The target was a CsbD-like domain-containing protein from Chloroflexota.

Target sequence: MNYDILRDKWDQVQGELMKWWERLNDDDLQRIDGSSDELARLLQERYGYSQQEALFQIDEFLEKTEAKLHLLQQQR

Starting antibody Fv, numbered sequentially along each chain: VH: QVQLVQSGAEVKKPGSSVKVSCKASGGTFRRSVIIWVRQAPGQGLEWMGRIVPRLGLTNYAQKFQGRVTITADKSTTTAYMELSSLRSEDTAVYYCARNDLRKNISGIEDWGQGTLVTVSS VL: DIQMTQSPSTLSASVGDRVTITCRASQSVGDDLAWYQQKPGKAPKLLIYKASSLQSGVPSRFSGSGSGTEFTLTISSLQPDDFATYYCQQDYGNTDTFGQGTKLEIK

Predicted starting complex, target first:
């Protein structure tokens, strides 16, 4: 079974997805359910991205969201 | 720069499996996309599949779906391709290749040296 | 999977000739098209990415054009080092299929 960092961090990051991708809705979040494959597919559908662009976008999201969550935890 | 070093040549019997390794060095494995391509003697390039280790995402060509498994071990920066139920038609040089998610470019820049797999009865 | 069809399968040409190889996709791939050169016993070498962008270190006599379903690779003045097999590849979809190849031979 392949490790998926989005699934590993899902509880921490799912609230940020719709801020990053405004065309995603709550039903989309349930469909994704931490699956990077599903997120990539939805980004291609909603934004017309190639798979390579979708993967790039997901990588950027995880990098920046993880750093943001780390900083917020330190300020508390 | 990035070096991809593959495991050595193998001779296999029909019906068996082969697992080829691909060790990456000289760059980051974290954001790599590892691709597997094969080439039978005198034939063209055939894309088999890919893995994005950071995301755990794999895609396989329809022809190989159900027979190929691509995996990665981030701790050893090594990717693997396993092909099962081997036939004589699977005799080929198997290449691993690498792209970088951060470059946001098409095309494959870095290639391994290739691994000859011979399937004979 | 998106099918890629190259033409011609074999091309004979002389040093100094202008050479054009074409590639057709079974559906639109935008500009997500790459060209490779391969010599016997060697791994392929990337020439062109994003349909028309020249890879670093590749001579400027190589150029690519096209979008959607039709693409061309052009060598403006063929050199002895250019006799090889050329492949197109799409990487728009979930699989990154290659064309069947074009062997460029000395006339």
């Amino acid at each position: 079974m392949n490790y998926d960092i989005l699934r590993d961090k899902w509880d921490q990051v799912q609230g940020e997805l719709m801020k990053w991708w405004e065309r995603l809705n709550d039903d989309d979040l349930q469909r994704i359910d931490g699956s990077s494959d599903e997120l990539a597919r939805l980004l291609q559908e909603r934004y017309g991205y190639s798979q390579q662009e979708a993967l790039f976008q997901i990588d950027e999201f995880l990098e920046k969201t993880e750093a943001k969550l780390h900083l917020l935890q330190q300020q508390r | 720069q990035v070096q991809l070093v593959q495991s050595g040549a193998e001779v296999k019997k029909p019906g068996s499996s082969v697992k080829v390794s691909c060790k990456a060095s000289g760059g980051t494995f974290r954001r790599s996309v590892i691709i597997w391509v094969r080439q039978a003697p005198g034939q063209g390039l055939e894309w088999m599949g890919r893995i994005v280790p950071r995301l755990g995402l794999t895609n396989y060509a329809q022809k190989f779906q159900g027979r190929v498994t691509i995996t990665a071990d981030k701790s050893t920066t090594t990717a693997y391709m396993e092909l099962s139920s081997l036939r004589s038609e699977d005799t080929a040089v198997y290449y691993c290749a690498r792209n970088d998610l951060r470059k946001n470019i098409s095309g494959i820049e870095d290639w391994g040296q290739g691994t000859l797999v011979t399937v004979s009865s | 999977d998106i099918q890629m069809t190259q033409s011609p399968s074999t091309l004979s040409a002389s040093v100094g000739d202008r050479v054009t190889i074409t590639c057709r996709a079974s559906q639109s791939v935008g500009d997500d098209l790459a060209w490779y050169q391969q010599k016997p016993g060697k791994a392929p070498k990337l020439l062109i990415y994003k349909a028309s962008s020249l890879q670093s270190g590749v001579p400027s006599r190589f150029s690519g054009s096209g979008s959607g379903t039709e693409f061309t690779l052009t060598i403006s003045s063929l050199q002895p080092d250019d006799f090889a097999t050329y492949y197109c590849q799409q990487d728009y979809g979930n699989t990154d299929t290659f064309g069947q190849g074009t062997k460029l031979e000395i006339k």

All structures and outcomes described here were computed rather than measured, and real binding may differ.

## Variant 1

Heavy-chain N104L + light-chain N94D ranked worse than the starting design. Heavy-chain N104, in CDR-H3, had hydrogen-bonded to target E53 and rested against F56, while light-chain N94, in CDR-L3, had hydrogen-bonded to target Q51. Leucine and aspartate both lack asparagine's side-chain hydrogen-bond donor, which may have mattered. The variant could not be placed reliably on the target, and the starting design remained the current lead.

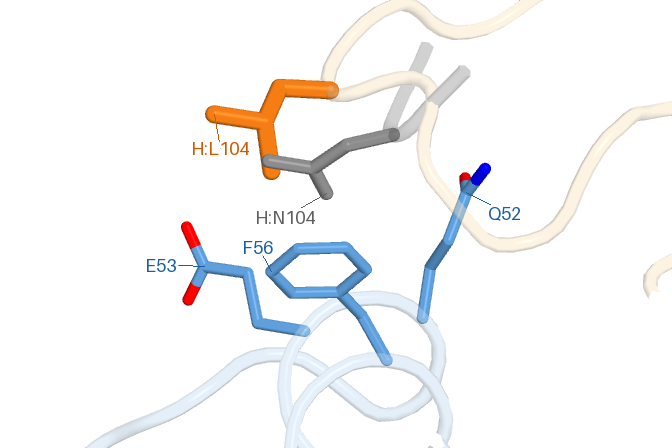
Heavy-chain N104L near target Q52, E53 and F56, with the old side chain gray, the new one orange and target residues blue. Here and below, any dashes link polar atoms that lie close in one sampled model; the text counts only contacts that most of the models share.

## Variant 2

With heavy-chain L55Q, in CDR-H2, predicted affinity fell. The leucine had packed against target I58, whereas the glutamine variant gave no trustworthy binding arrangement. A polar amide was probably a poor partner for that nonpolar surface, and leucine stayed.

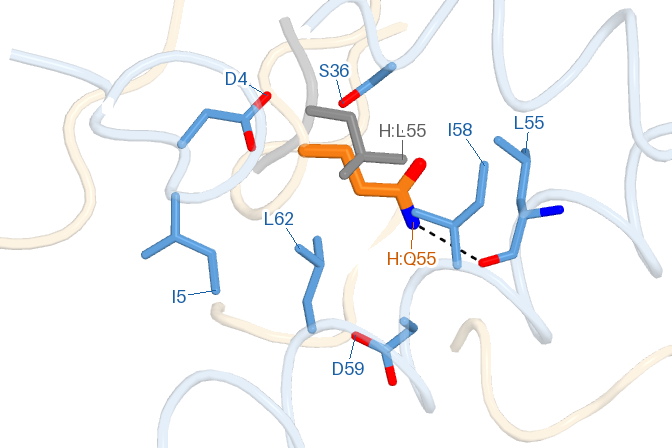
Heavy-chain L55Q among target residues including S36, L55, I58 and L62.

## Variant 3

Heavy-chain G56P, also in CDR-H2, ranked about level with the current lead. The glycine backbone had hydrogen-bonded to target N2 and Y3. Proline, which has no backbone NH, gave up those bonds and leaned on target D4 instead. The exchange appeared roughly even, and the current lead was unchanged.

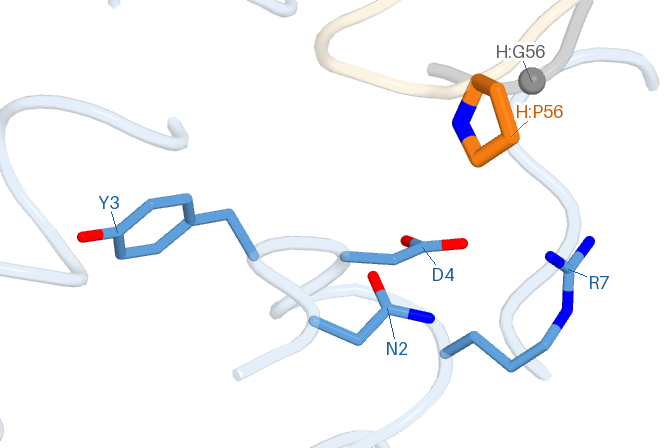
Heavy-chain G56P beside target N2, Y3, D4 and R7.

## Variant 4

Heavy-chain L101N + I105L, both in CDR-H3, was inferior by the score and was set aside. Heavy-chain L101 had packed against target L55 and D59, and the backbone of heavy-chain I105 had hydrogen-bonded to target Q52. The variant's placement was uncertain. Putting a polar group against the target's leucine was a plausible cost, but the two substitutions were not tested separately.

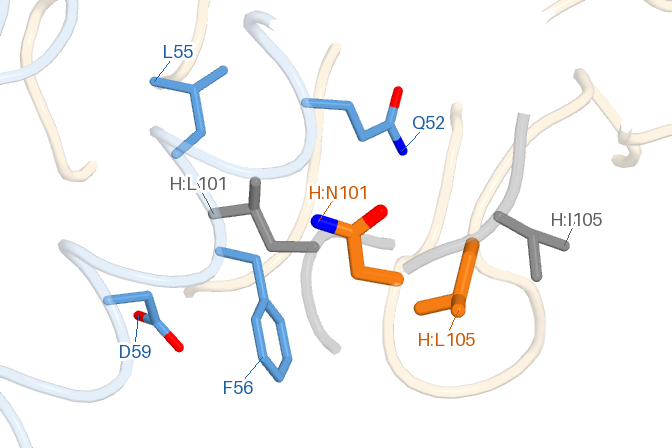
Heavy-chain L101N + I105L laid onto the earlier design's pose, with target Q52, L55, F56 and D59.

## Variant 5

Predicted affinity fell with heavy-chain N104M + light-chain G93S. Like leucine before it, methionine could not reproduce the hydrogen bond from heavy-chain N104 to target E53. Light-chain G93, in CDR-L3, had only grazed target Q51. No reliable complex emerged, and neither substitution was kept. Both results were consistent with a polar preference at heavy-chain 104, though each involved a second change.

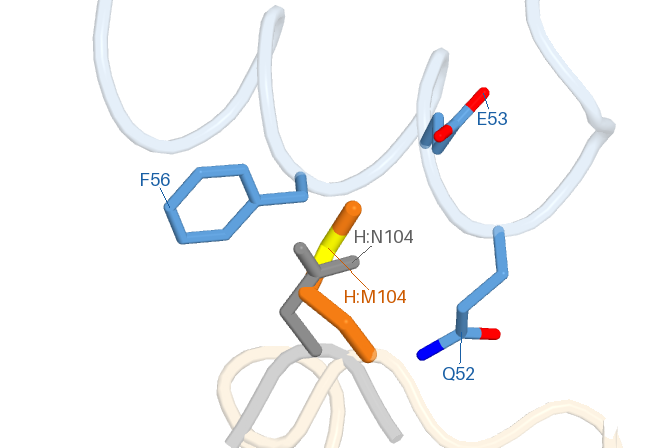
Heavy-chain N104M near target Q52, E53 and F56.

## Variant 6

Light-chain G30R, in CDR-L1, ranked better and became the current lead. Glycine had made no lasting contact with the target, while arginine reached target E53 and formed a salt bridge. The gain probably came from giving an unused position a long, positive side chain within reach of an acidic surface.

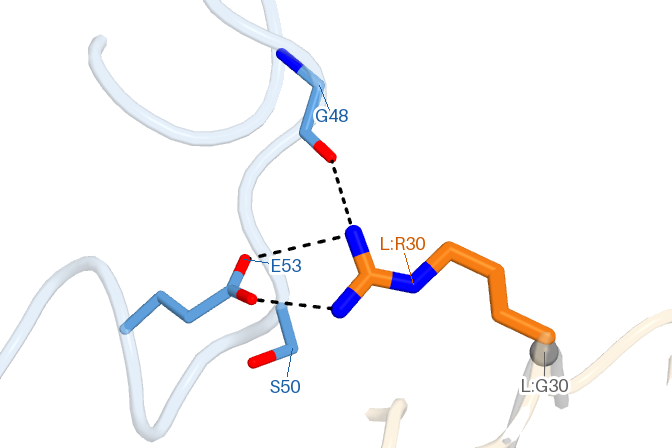
Light-chain G30R with target G48, S50 and E53.

## Variant 7

Light-chain D91E, in CDR-L3, left predicted affinity essentially unchanged and was not adopted. Aspartate and glutamate both merely brushed target S50 and Q52. The extra methylene preserved the charge and found no new partner.

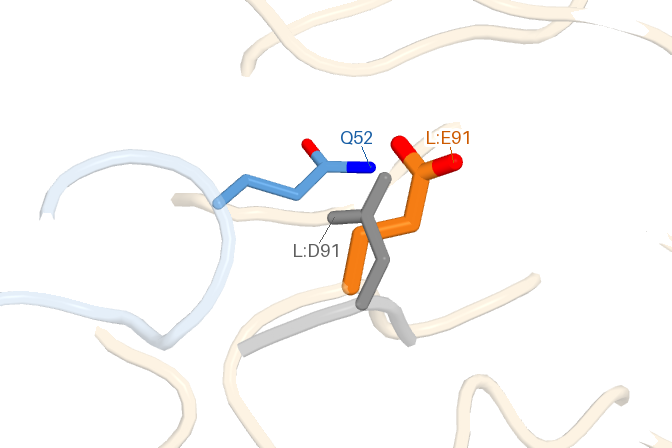
Light-chain D91E near target Q52.

## Variant 8

Heavy-chain R54K + G56D, both in CDR-H2, ranked far worse and was discarded. In the current lead, heavy-chain R54 formed salt bridges with target D59, E63 and E66, and heavy-chain G56 shared a backbone hydrogen bond with target Y3. The variant had no dependable pose. Lysine may have bridged several carboxylates less well than arginine's broad guanidinium group, and aspartate may have been repelled by target D4. Either could have contributed.

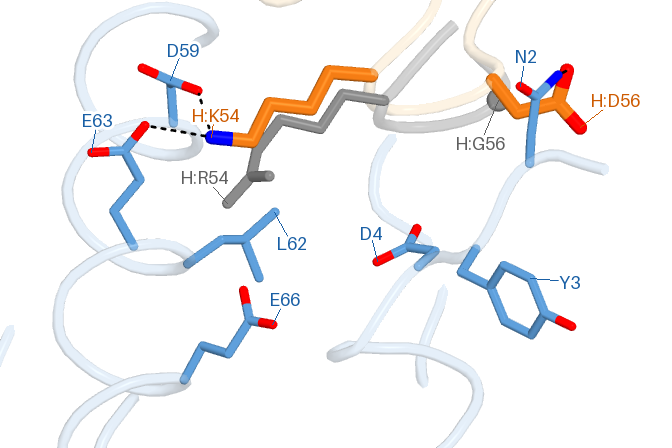
Heavy-chain R54K + G56D with target N2, Y3, D4, D59, L62, E63 and E66.

## Variant 9

Heavy-chain R30S, in CDR-H1, was about equal by the score, so arginine stayed. Serine lost the salt bridges to target E63 and E66, and heavy-chain R54 also lost its bridge to E63. Meanwhile, heavy-chain L57 came to rest on target S36, and the backbone of heavy-chain I70 hydrogen-bonded to target N2. These gains may have offset the losses, or the bridges may have been worth little.

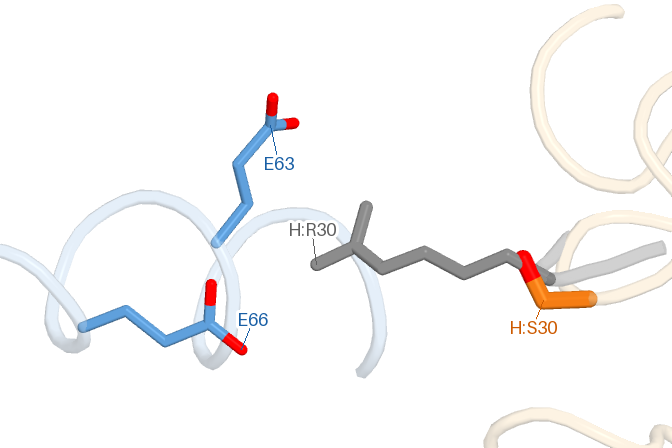
Heavy-chain R30S near target E63 and E66.

## Variant 10

With heavy-chain R50G, in CDR-H2, predicted affinity fell, and the substitution was dropped. Arginine had hydrogen-bonded to target Q51, and without it the complex could not be modelled with confidence. Glycine also removed bulk and positive charge, so the cost may have extended beyond that bond to the support of neighbouring loops.

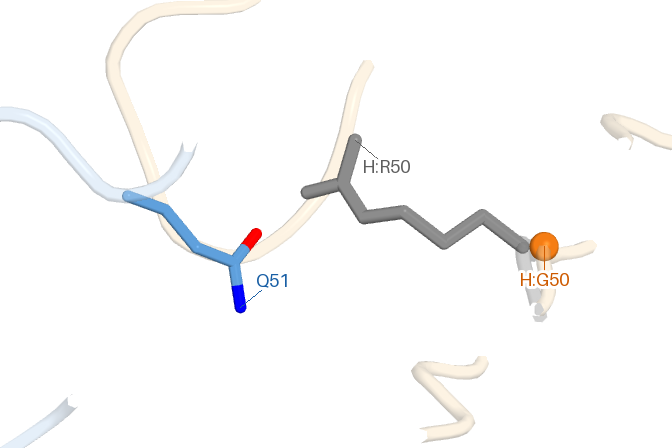
Heavy-chain R50G near target Q51.

## Variant 11

Light-chain R30Y ranked worse, leaving arginine in place. The salt bridge to target E53 disappeared, and tyrosine found no stable contact. The hydrogen bonds from heavy-chain G56 to target Y3 and from light-chain N94 to target Q44 were also lost. With both glycine and tyrosine inferior here, the position appeared to reward positive charge and reach more than size alone.

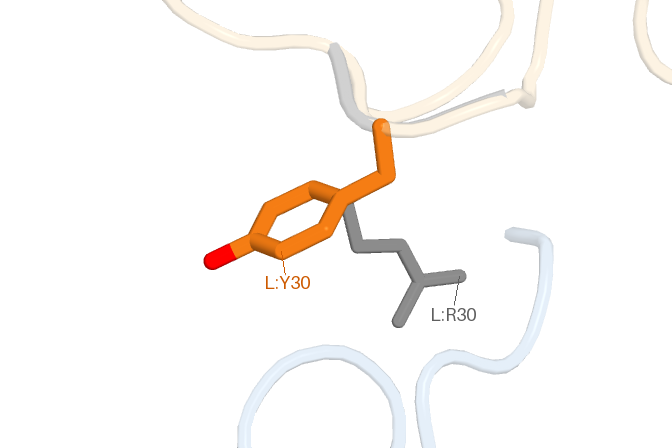
Light-chain R30Y, with the old binder laid onto the new pose and no target residue close enough to be drawn.

## Variant 12

Heavy-chain G56P, now alongside light-chain R30, was superior by the score and entered the current lead. Proline again exchanged the backbone bond with target Y3 for packing on D4. The backbone of heavy-chain L55 gained a hydrogen bond to target S36, while heavy-chain R50 lost its bond to target Q51 and light-chain N94 its bond to target Q44. Proline may have steadied the loop, but it had been neutral in variant 3, and the contacts did not clearly explain the difference.

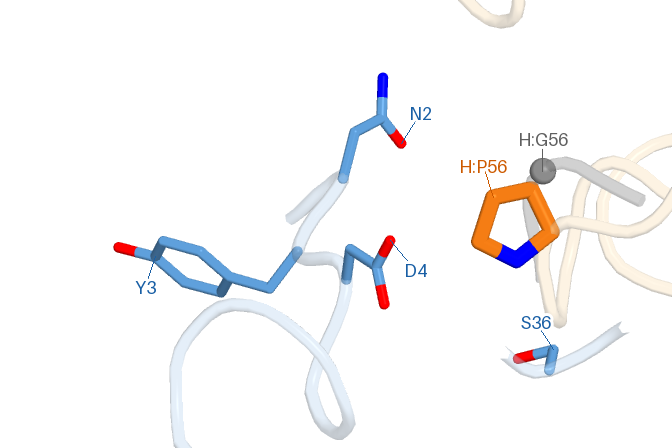
Heavy-chain G56P beside target N2, Y3, D4 and S36.

## Variant 13

Predicted affinity rose with heavy-chain L55I, which was carried forward. Leucine had packed on target I58 and hydrogen-bonded through its backbone to S36. Isoleucine packed on both target L55 and I58, and the S36 bond passed to heavy-chain P56. Heavy-chain R31 gained packing on target D59, while heavy-chain K103 lost a backbone bond to target Q52. Taken with the glutamine result, this suggested a hydrophobic site that isoleucine's branching fitted better.

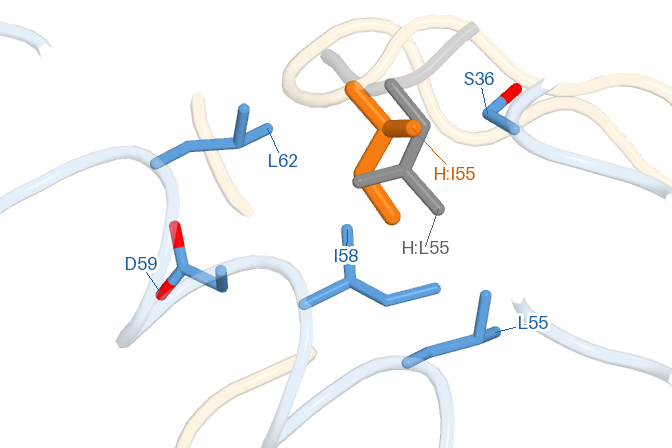
Heavy-chain L55I with target S36, L55, I58, D59 and L62.

## Variant 14

Heavy-chain I105T made no appreciable difference to the ranking and was not retained. By this stage the isoleucine lay only lightly against target Q52, and threonine did the same. With so little side-chain contact, a smaller, more polar residue apparently had little to gain or lose.

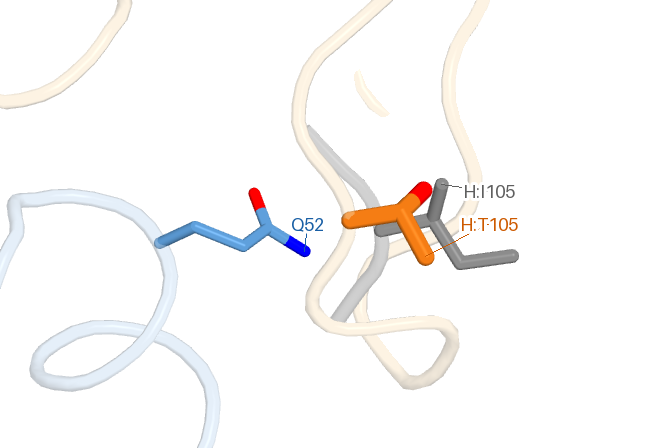
Heavy-chain I105T near target Q52.

## Variant 15

Heavy-chain R54K + light-chain R30Y was far inferior by the score, and the current lead stood. Heavy-chain R54 had bridged target D59, E63 and E66 and packed on L62. Light-chain R30 had bridged target E53 and hydrogen-bonded to the G48 backbone. No credible pose remained. The tyrosine had already been unfavorable alone, and both large drops included heavy-chain R54K, which cast suspicion on that lysine without isolating its effect.

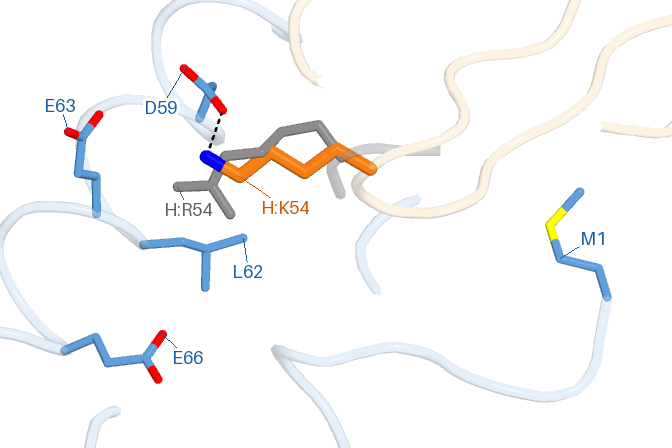
Heavy-chain R54K with target M1, D59, L62, E63 and E66.

## Variant 16

Heavy-chain R31K + light-chain G93T ranked better and became the current lead. In CDR-H1, lysine kept arginine's packing on target D59 and its salt bridges to D59 and E63, and added one to E60. The light-chain glycine had skimmed target Q44 and Q51, while threonine skimmed only Q51.

Elsewhere, heavy-chain K103 regained its backbone bond to target Q52, light-chain R30 bonded to the target Q44 backbone, and light-chain D32 packed on target S50. Heavy-chain P56, L57 and N59 lost contacts with target S36, L55 and Q51, respectively. The added bridge was a plausible benefit, but neither substitution could be credited alone.

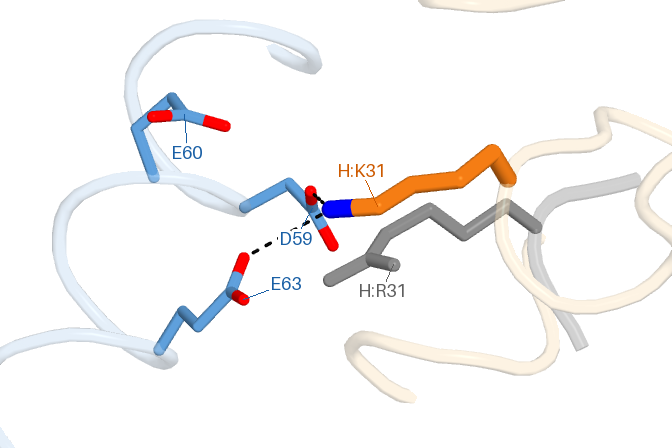
Heavy-chain R31K with target D59, E60 and E63.

## What the predictions favored

The best design overall was variant 16, carrying heavy-chain R31K + L55I + G56P and light-chain G30R + G93T. It ranked far better than the start, and its interface was predicted with moderate confidence.

Final sequence: VH: QVQLVQSGAEVKKPGSSVKVSCKASGGTFRKSVIIWVRQAPGQGLEWMGRIVPRIPLTNYAQKFQGRVTITADKSTTTAYMELSSLRSEDTAVYYCARNDLRKNISGIEDWGQGTLVTVSS VL: DIQMTQSPSTLSASVGDRVTITCRASQSVRDDLAWYQQKPGKAPKLLIYKASSLQSGVPSRFSGSGSGTEFTLTISSLQPDDFATYYCQQDYTNTDTFGQGTKLEIK

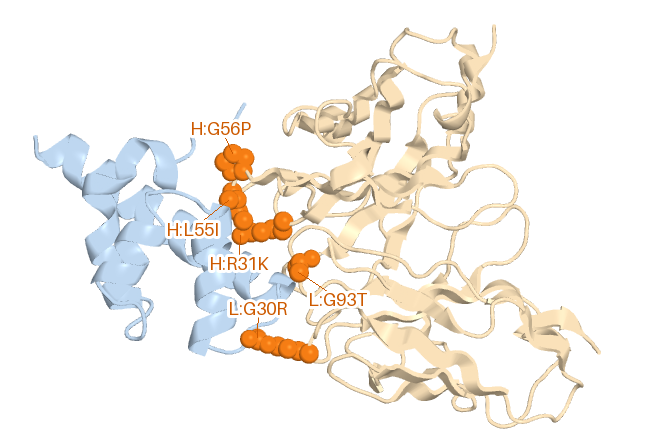
The whole final complex, with the target pale blue, the binder pale orange and side chains that differ from the start as orange spheres.

The predictions favored positive side chains facing the target's acidic helical surface. Heavy-chain K31 engaged target D59, E60 and E63, and heavy-chain R54 engaged target D59 and E66, whereas heavy-chain R30 was dispensable. Arginine was also preferred at light-chain 30, where it first paired with target E53, although its contact in the final model was with the Q44 backbone.

Beside these charges, the models favored hydrophobic packing, with heavy-chain I55 on target I58 and L62 and heavy-chain L101 on target L55. Heavy-chain P56 lay against target D4, with a benefit seen in only one background. Polar contacts completed the interface: heavy-chain N99 and the CDR-H3 backbone held target Q52, and heavy-chain N59 and light-chain N94 bonded to target D37.

The clearest things to avoid were glutamine at heavy-chain 55, glycine at heavy-chain 50 and tyrosine at light-chain 30. On the weaker evidence of paired substitutions, the predictions also favored keeping arginine at heavy-chain 54, leucine at heavy-chain 101 and asparagine at heavy-chain 104.